The target is Protease I from Proteiniclasticum: MKILSFVADIFEDLELWYPLIRLKEEGWEVDVVALDKKKVYTGKYGLKAEANKTYDEVKSEDYDGLLIPGGYAPDILRVEEDCIRLTKEFNEQGKPIGMICHAGWVPVTADILRGKTGTSTKKIKADLEGAGMTWVDKEVVVSENIISSRSPKDLHVYTTAFIDEVKKYKEGK

The starting nanobody, numbered sequentially along its chain, is: QVQLVESGGALVQPGGSLRLSCAASGFTSPIHIARWYRQAPGKEREWVAGMVIDFDITSYEDSVKGRFTISRDDARNTVYLQMNSLKPEDTAVYYCNVFSRGEYWGQGTQVTVSS

Backbone model:
């Protein structure tokens, strides 16, 4: 299994790092993609991260799922054209997309949420509903290829659900 | 029962050193991420240092870089903060934070740097 994760400054520290740890425990490969591989990205609460790929070094066809962290990072990511293009490609391929907390701003901008059910931090509920998603207050929601959760307290069920959906996607191909 | 207990906070002179400990007990899953925060009187809690254990990555707030070191002892399930060259502005309550399938906070230990 090979997973792609986005990163940008002021990512929520746990919402980036805990999913990456869980994927490492599964023995899966993970690439972190951003505009600049030499930049050290700083989380909202101080943990650092670096990308090992730039957007021009990745093809959506090579990955089995996409992870989008929360924090402020989604507000940066939503204006990065390559990030939006990749999000659309993963959705068109029916691949699992994980979005937690504020991460839903990226799928909103990619216009892939219409008709789906999901969750987020309450702070962006109206944005997701405006993009045609049915919003619910649950610790994790799986709707078609979208896996969504609200905040770091949901991470244990979020990552379990994401891993399970990737396994189902690979088995059902 | 899950517990985090910080210790090692004390009153020290400027230029001194302290070692803070965060002893973890009752965890049924590995600790993956450890962080130290501090809160000075009248200020918001701020991140000081962090460790992504599974990737062996440490990170530090700029004002403590080179003076503070986060580390761990797996055998004792304990996270440390070695604080050298202490300054009055390091005066705060220091909190341990860990993530192990969930986020946990200690109750804090007081560090006071004063003549």
């Amino acid at each position: 299994m090979k997973i792609l994760s986005f990163v940008a400054d002021i990512f929520e520290d746990l919402e980036l790092w805990y999913p990456l740890i869980r994927l490492k425990e599964e023995g899966w490969e993970v690439d972190v993609v951003a505009l600049d591989k030499k930049k050290v990205y700083t989380g909202k609460y101080g943990l650092k991260a670096e990308a090992n790929k730039t957007y021009d070094e990745v093809k959506s066809e090579d990955y089995d799922g996409l992870l989008i962290p929360g924090g402020y990072a989604p507000d940066i990511l939503r204006v990065e054209e390559d990030c939006i293009r990749l999000t659309k490609e993963f959705n068109e391929q029916g691949k699992p997309i994980g979005m937690i907390c504020h991460a839903g701003w990226v799928p909103v901008t990619a216009d892939i949420l219409r008709g789906k059910t999901g969750t987020s931090t309450k702070k962006i509920k109206a944005d997701l509903e405006g993009a045609g998603m049915t919003w619910v207050d649950k610790e994790v929601v799986v709707s078609e290829n979208i896996i969504s959760s609200r905040s770091p307290k949901d991470l244990h069920v979020y990552t379990t659900a994401f891993i399970d959906e990737v396994k189902k996607y690979k088995e059902g191909k | 029962q899950v517990q985090l207990v910080e210790s090692g906070g004390a009153l020290v002179q400027p230029g001194g050193s302290l070692r803070l400990s965060c002893a973890a007990s009752g965890f049924t899953s590995p600790i993956h991420i450890a962080r130290w925060y501090r809160q000075a009187p009248g200020k918001e809690r701020e991140w000081v240092a962090g460790m992504v254990i599974d990737f062996d990555i440490t990170s530090y707030e700029d004002s403590v870089k080179g003076r503070f070191t986060i580390s761990r002892d797996d055998a004792r399930n304990t996270v440390y903060l070695q604080m050298n060259s202490l300054k009055p502005e390091d005066t705060a309550v220091y909190y341990c934070n860990v993530f192990s399938r969930g986020e946990y906070w200690g109750q804090g230990t007081q560090v006071t740097v004063s003549s």

All structures and outcomes here are computed by a structural model, and none has been verified by measurement.

What does Pro30Lys do in the nanobody's CDR1, where the proline makes no steady contact with the target?

Result: It is predicted to be helpful and joins the parent sequence. Lys30 grazes the target's Glu25, and nanobody Val52 picks up target Ile21, though Asp54 loses a backbone hydrogen bond to target Lys24. A positive charge near the glutamate may help, as may a freer loop.

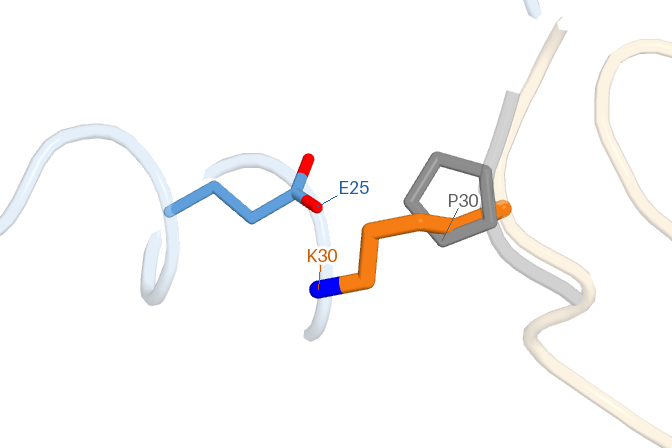
Pro30Lys beside target Glu25, with the old side chain gray, the new one orange and target residues blue. The close-ups each come from a single predicted structure, whose polar contacts are dashed; only those that persist from model to model count as bonds in the text.

How does Ser29Phe/Asp54Ser fare? Ser29 has no steady contact, while Asp54, in CDR2, rests on target Ile21 near the like-charged Glu25.

Result: The mutant scores below the parent sequence. Phe29 finds no partner, and Ser54 trades the Ile21 contact for a backbone hydrogen bond to target Lys24. Removing a likely repulsion is evidently not enough.

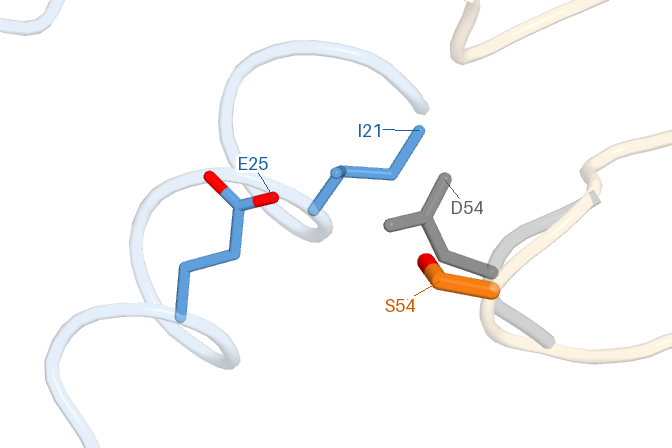
Asp54Ser with target Ile21 and Glu25.

What about Ile53Pro, at a CDR2 position with no lasting target contact?

Result: It is predicted to impair binding. Pro53 makes no contact either, but nanobody Ile33 gains target Trp17 and Tyr18, while Asp54 loses target Ile21 and Arg101 loses target His156. Proline restricts the backbone, so the effect is probably indirect.

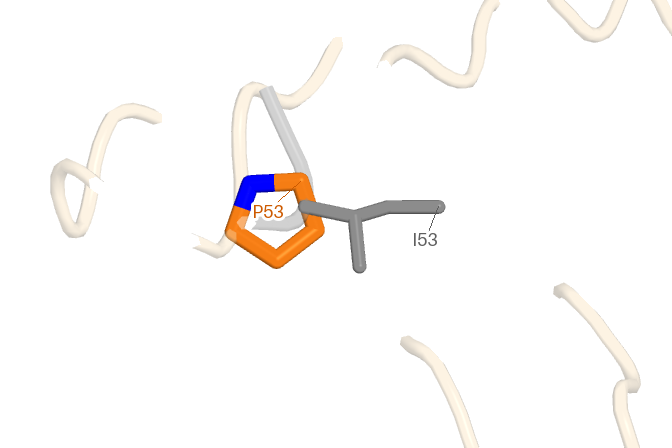
Ile53Pro, with no target residue close enough to draw.

What happens with Gly50Phe/Val52Asn? In CDR2, Gly50 brushes target Leu47, and Val52 sits against target Trp17 and Ile21.

Result: The mutant scores far below the parent sequence, with no reliable docking. A ring may not fit in glycine's place, and a polar amide is a poor match for this greasy patch.

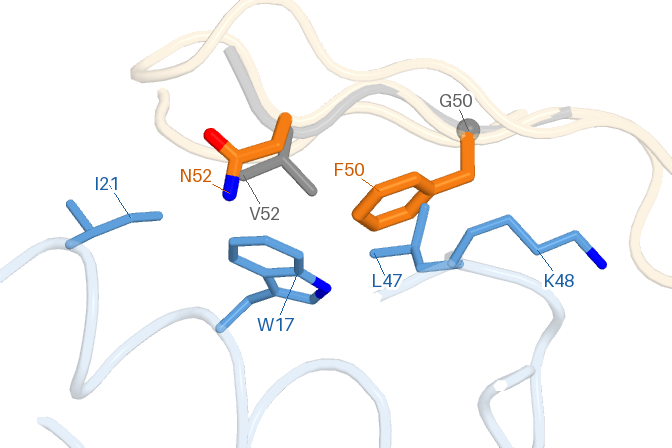
Gly50Phe/Val52Asn laid onto the parent's pose, with target Trp17, Ile21, Leu47 and Lys48.

What does Arg35Tyr/Ile57Val change? Arg35 leans on target Leu14, and Ile57 on target Trp17.

Result: The pair is predicted to be very harmful, leaving the binding mode uncertain. Rigid tyrosine could crowd Leu14, or the shorter valine could cover less of Trp17.

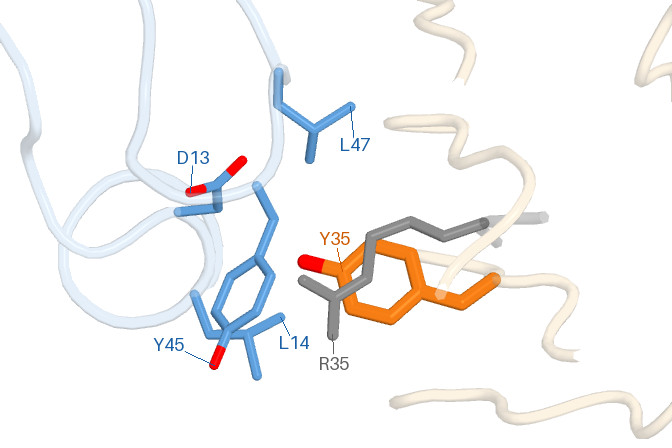
Arg35Tyr with target Asp13, Leu14, Tyr45 and Leu47.

How does the interface respond to Val52Phe/Phe99Leu? Val52 touches target Trp17 and Ile21, while Phe99, in CDR3, lies against target Leu14, Tyr18 and Leu155.

Result: Predicted binding is badly impaired, and the model cannot settle on a complex. Both positions stay hydrophobic, which suggests that shape matters too, at one or both.

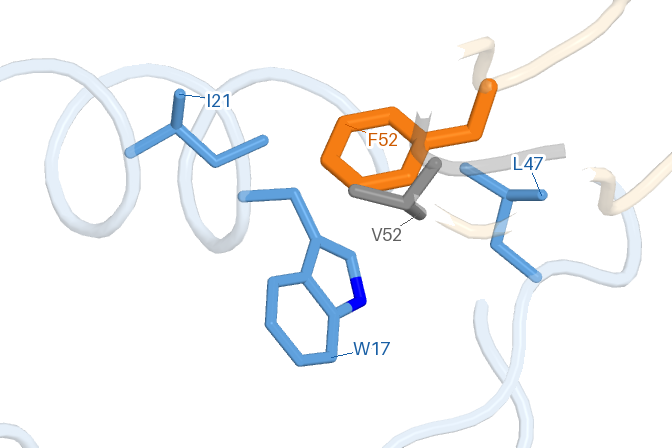
Val52Phe with target Trp17, Ile21 and Leu47.

What comes of Ser29Phe/Arg35Val, which changes a serine with no steady partner and the arginine on target Leu14?

Result: This mutant scores above the parent sequence and replaces it. Phe29 stays off the target, and Val35 only skims Leu14. Nanobody Ile33 gains target Trp17 and Tyr18, and His32 swaps Tyr18 for a hydrogen bond to target Glu25, although Trp47 loses its bond to target Tyr45. A small, neutral residue at 35 may let CDR1 settle closer, but neither substitution is tested alone.

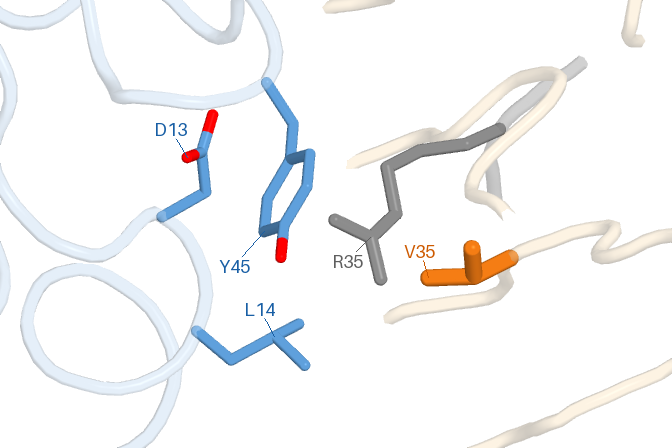
Arg35Val with target Asp13, Leu14 and Tyr45.

How does Ala34Val/Ile57Met compare? Ala34 has no steady target contact, and Ile57 rests on target Trp17.

Result: It scores far below the parent sequence. Val34 stays clear of the target, and Met57 reaches Lys48 as well as Trp17. However, nanobody Ile33 loses target Tyr18, Trp47 loses target Leu14, and Ser59 loses a hydrogen bond to target Tyr45. These losses may outweigh the longer reach.

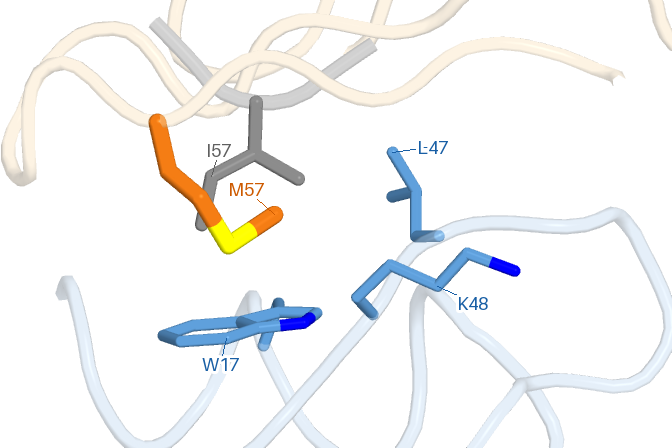
Ile57Met with target Trp17, Leu47 and Lys48.

What is the effect of Ile33Phe/Ile57Trp? Ile33 nestles among target Leu14, Trp17, Tyr18 and Ile21, and Ile57 also touches Trp17.

Result: A large loss of binding is predicted, with no dependable placement of the nanobody. The added rings may overfill the space around Trp17.

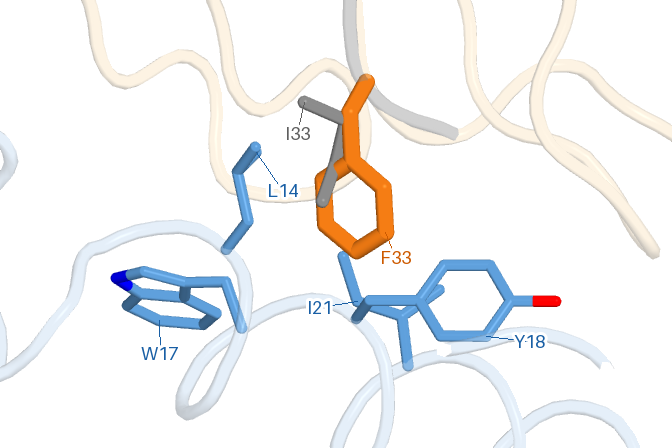
Ile33Phe laid onto the parent's pose, with target Leu14, Trp17, Tyr18 and Ile21.

Where does Asp54Asn/Gly102Ser lead? Asp54 contacts target Ile21, and Gly102, in CDR3, lightly touches target Tyr18 and His156.

Result: The mutant falls far below the parent sequence, and its docking is unresolved. The contacts do not explain so large a drop, though CDR3 may need glycine's flexibility.

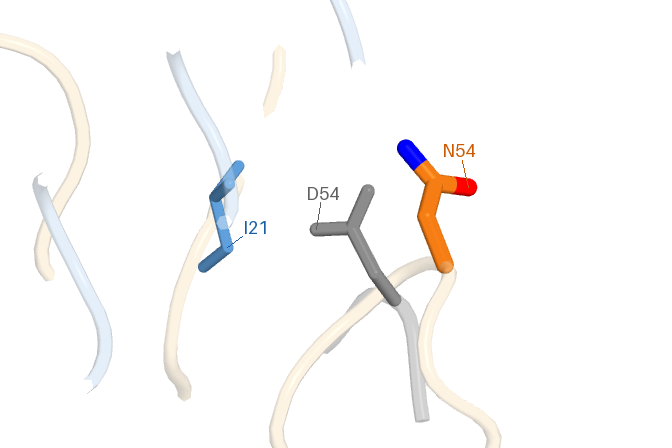
Asp54Asn with target Ile21.

What does trimming with Ile33Val/Val52Gly do? Both residues touch target Trp17 and Ile21; Ile33 also meets Leu14 and Tyr18, and Val52 meets Leu47.

Result: It is predicted to be very harmful, and no convincing complex forms. The smaller residues probably leave gaps in the hydrophobic center.

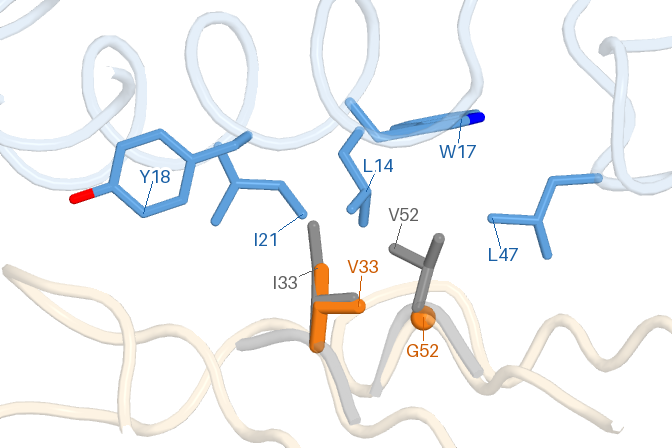
Ile33Val/Val52Gly laid onto the parent's pose, with target Leu14, Trp17, Tyr18, Ile21 and Leu47.

What does Ile57Met do alone, replacing the isoleucine on target Trp17?

Result: It is predicted to impair binding severely. Met57 touches target Trp17 and Lys48, but the nanobody shifts, and its Ile33 loses target Leu14, Trp17 and Tyr18. With CDR2 as it stands, fitting methionine seems to cost central packing.

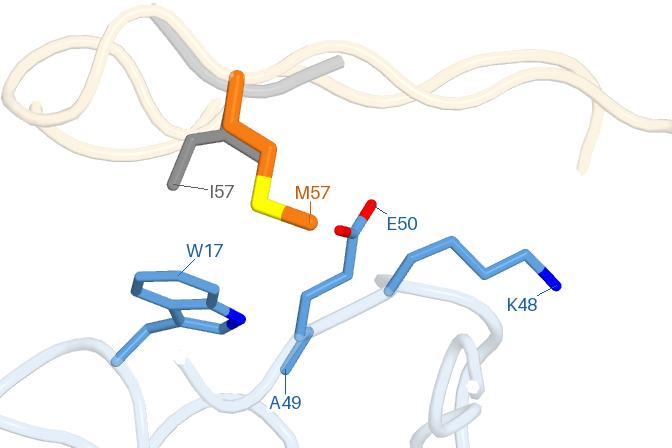
Ile57Met with the old nanobody laid onto the new pose, beside target Trp17, Lys48, Ala49 and Glu50.

How does Asp54Glu/Arg101Glu perform? Asp54 touches target Ile21. Arg101, in CDR3, lies against the like-charged target Arg22 and forms a salt bridge with target Glu25.

Result: It scores far below the parent sequence, without a trustworthy pose. Reversing the charge at 101 probably turns attraction to Glu25 into repulsion, though Glu54 may share the blame.

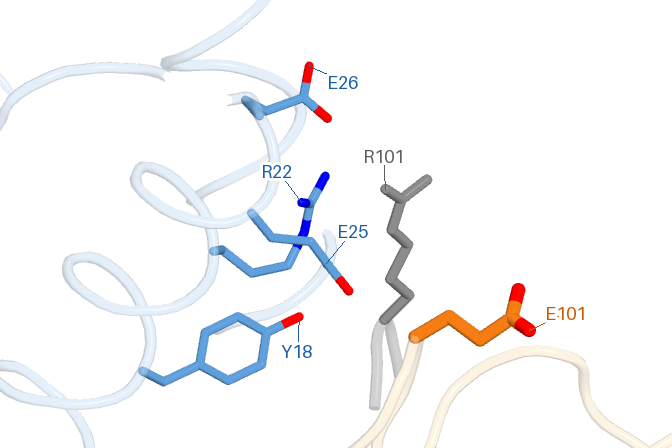
Arg101Glu laid onto the parent's pose, with target Tyr18, Arg22, Glu25 and Glu26.

What happens when Ile53Pro/Ile57Met are combined? Ile53 has no steady contact, and Ile57 lies on target Trp17.

Result: The pair is predicted to improve binding and enters the parent sequence. Met57 spans target Trp17, Leu47 and Lys48, and nanobody Ser100 gains a backbone hydrogen bond to target Tyr18, while Val52 releases Trp17 and Asp54 releases Ile21. Pro53 stays off the target, but it is the only difference from the previous Met57 mutant. It may shape CDR2 so that methionine fits without dislodging Ile33.

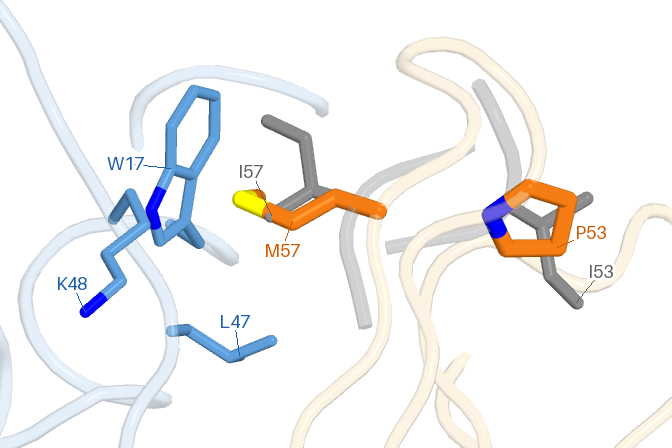
Ile53Pro/Ile57Met with target Trp17, Leu47 and Lys48.

What about Phe99Tyr/Glu103Trp in CDR3? Phe99 contacts target Leu14, Tyr18 and Leu155, while Glu103 skirts target Pro152, Lys153 and His156.

Result: Predicted binding suffers greatly, and the model finds no clear arrangement. A hydroxyl may be unwelcome in Phe99's nonpolar site, or tryptophan may be too bulky at 103.

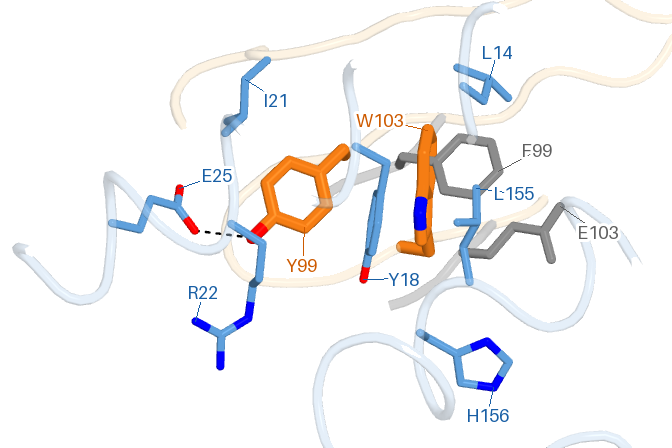
Phe99Tyr/Glu103Trp with target Leu14, Tyr18, Ile21, Arg22, Glu25, Leu155 and His156.

What does Ile33Phe do by itself, in the spot bounded by target Leu14, Trp17, Tyr18 and Ile21?

Result: The mutant scores far below the parent sequence. Phe33 keeps Leu14 and Trp17 but exchanges Tyr18 and Ile21 for target Asp13 and Leu47. Nanobody Trp47, Val52 and Met57 all lose Leu47, suggesting that the ring displaces its neighbors.

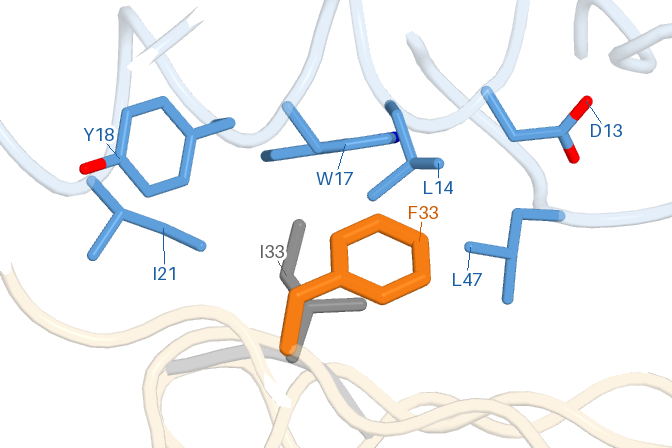
Ile33Phe with target Asp13, Leu14, Trp17, Tyr18, Ile21 and Leu47.

How does Ile33Trp/Phe55Leu fare? Ile33 occupies that same spot, and Phe55, in CDR2, lies against target Trp17 and Lys24.

Result: It is predicted to be very harmful, with the nanobody's position left in doubt. Tryptophan probably worsens the crowding seen with phenylalanine, and Leu55 gives up an aromatic contact.

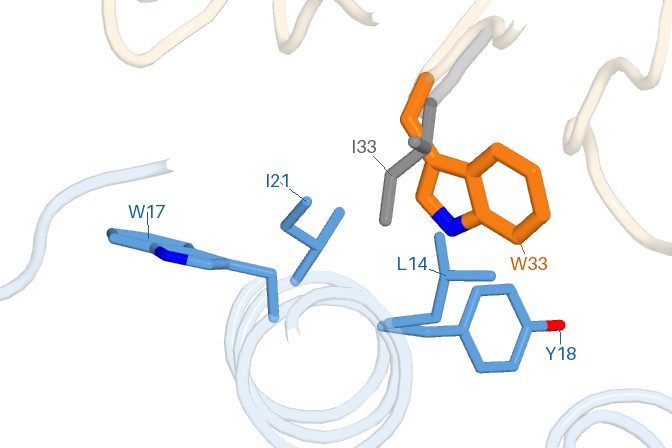
Ile33Trp laid onto the parent's pose, with target Leu14, Trp17, Tyr18 and Ile21.

The best design, Ser29Phe/Pro30Lys/Arg35Val/Ile53Pro/Ile57Met, scores far above the start and has a confidently modelled interface: QVQLVESGGALVQPGGSLRLSCAASGFTFKIHIAVWYRQAPGKEREWVAGMVPDFDMTSYEDSVKGRFTISRDDARNTVYLQMNSLKPEDTAVYYCNVFSRGEYWGQGTQVTVSS

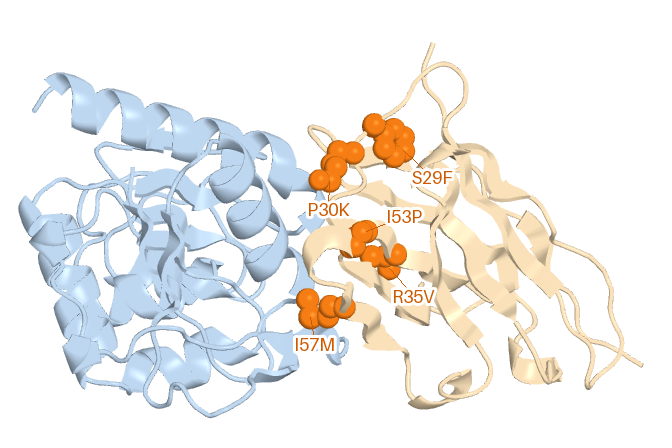
The final complex, with the target pale blue, the nanobody pale orange and substituted side chains as orange spheres.

The predictions favor closely fitted hydrophobic residues against the target's helical patch of Leu14, Trp17, Tyr18 and Ile21. Nanobody Ile33 is central, and aromatic rings fare badly there. Phe55 covers target Trp17, and Phe99 covers target Leu14, Tyr18 and Leu155. Nanobody Trp47, Val52, Met57 and Ser59 gather around target Leu47, with Ser59 also hydrogen bonding to the backbone of target Tyr45. Methionine at 57 is favored only alongside Pro53.

At the polar edge, the predictions favor nanobody Arg101 forming salt bridges with target Glu25 and Glu26, His32 hydrogen bonding to Glu25, and the CDR3 backbone bonding to target Tyr18. Lysine suits position 30, and a small valine appears to suit 35. On the evidence of paired substitutions, they discourage a negative charge at 101, added bulk at 35 or 50, and changes to the size or polarity of Val52 and Phe99.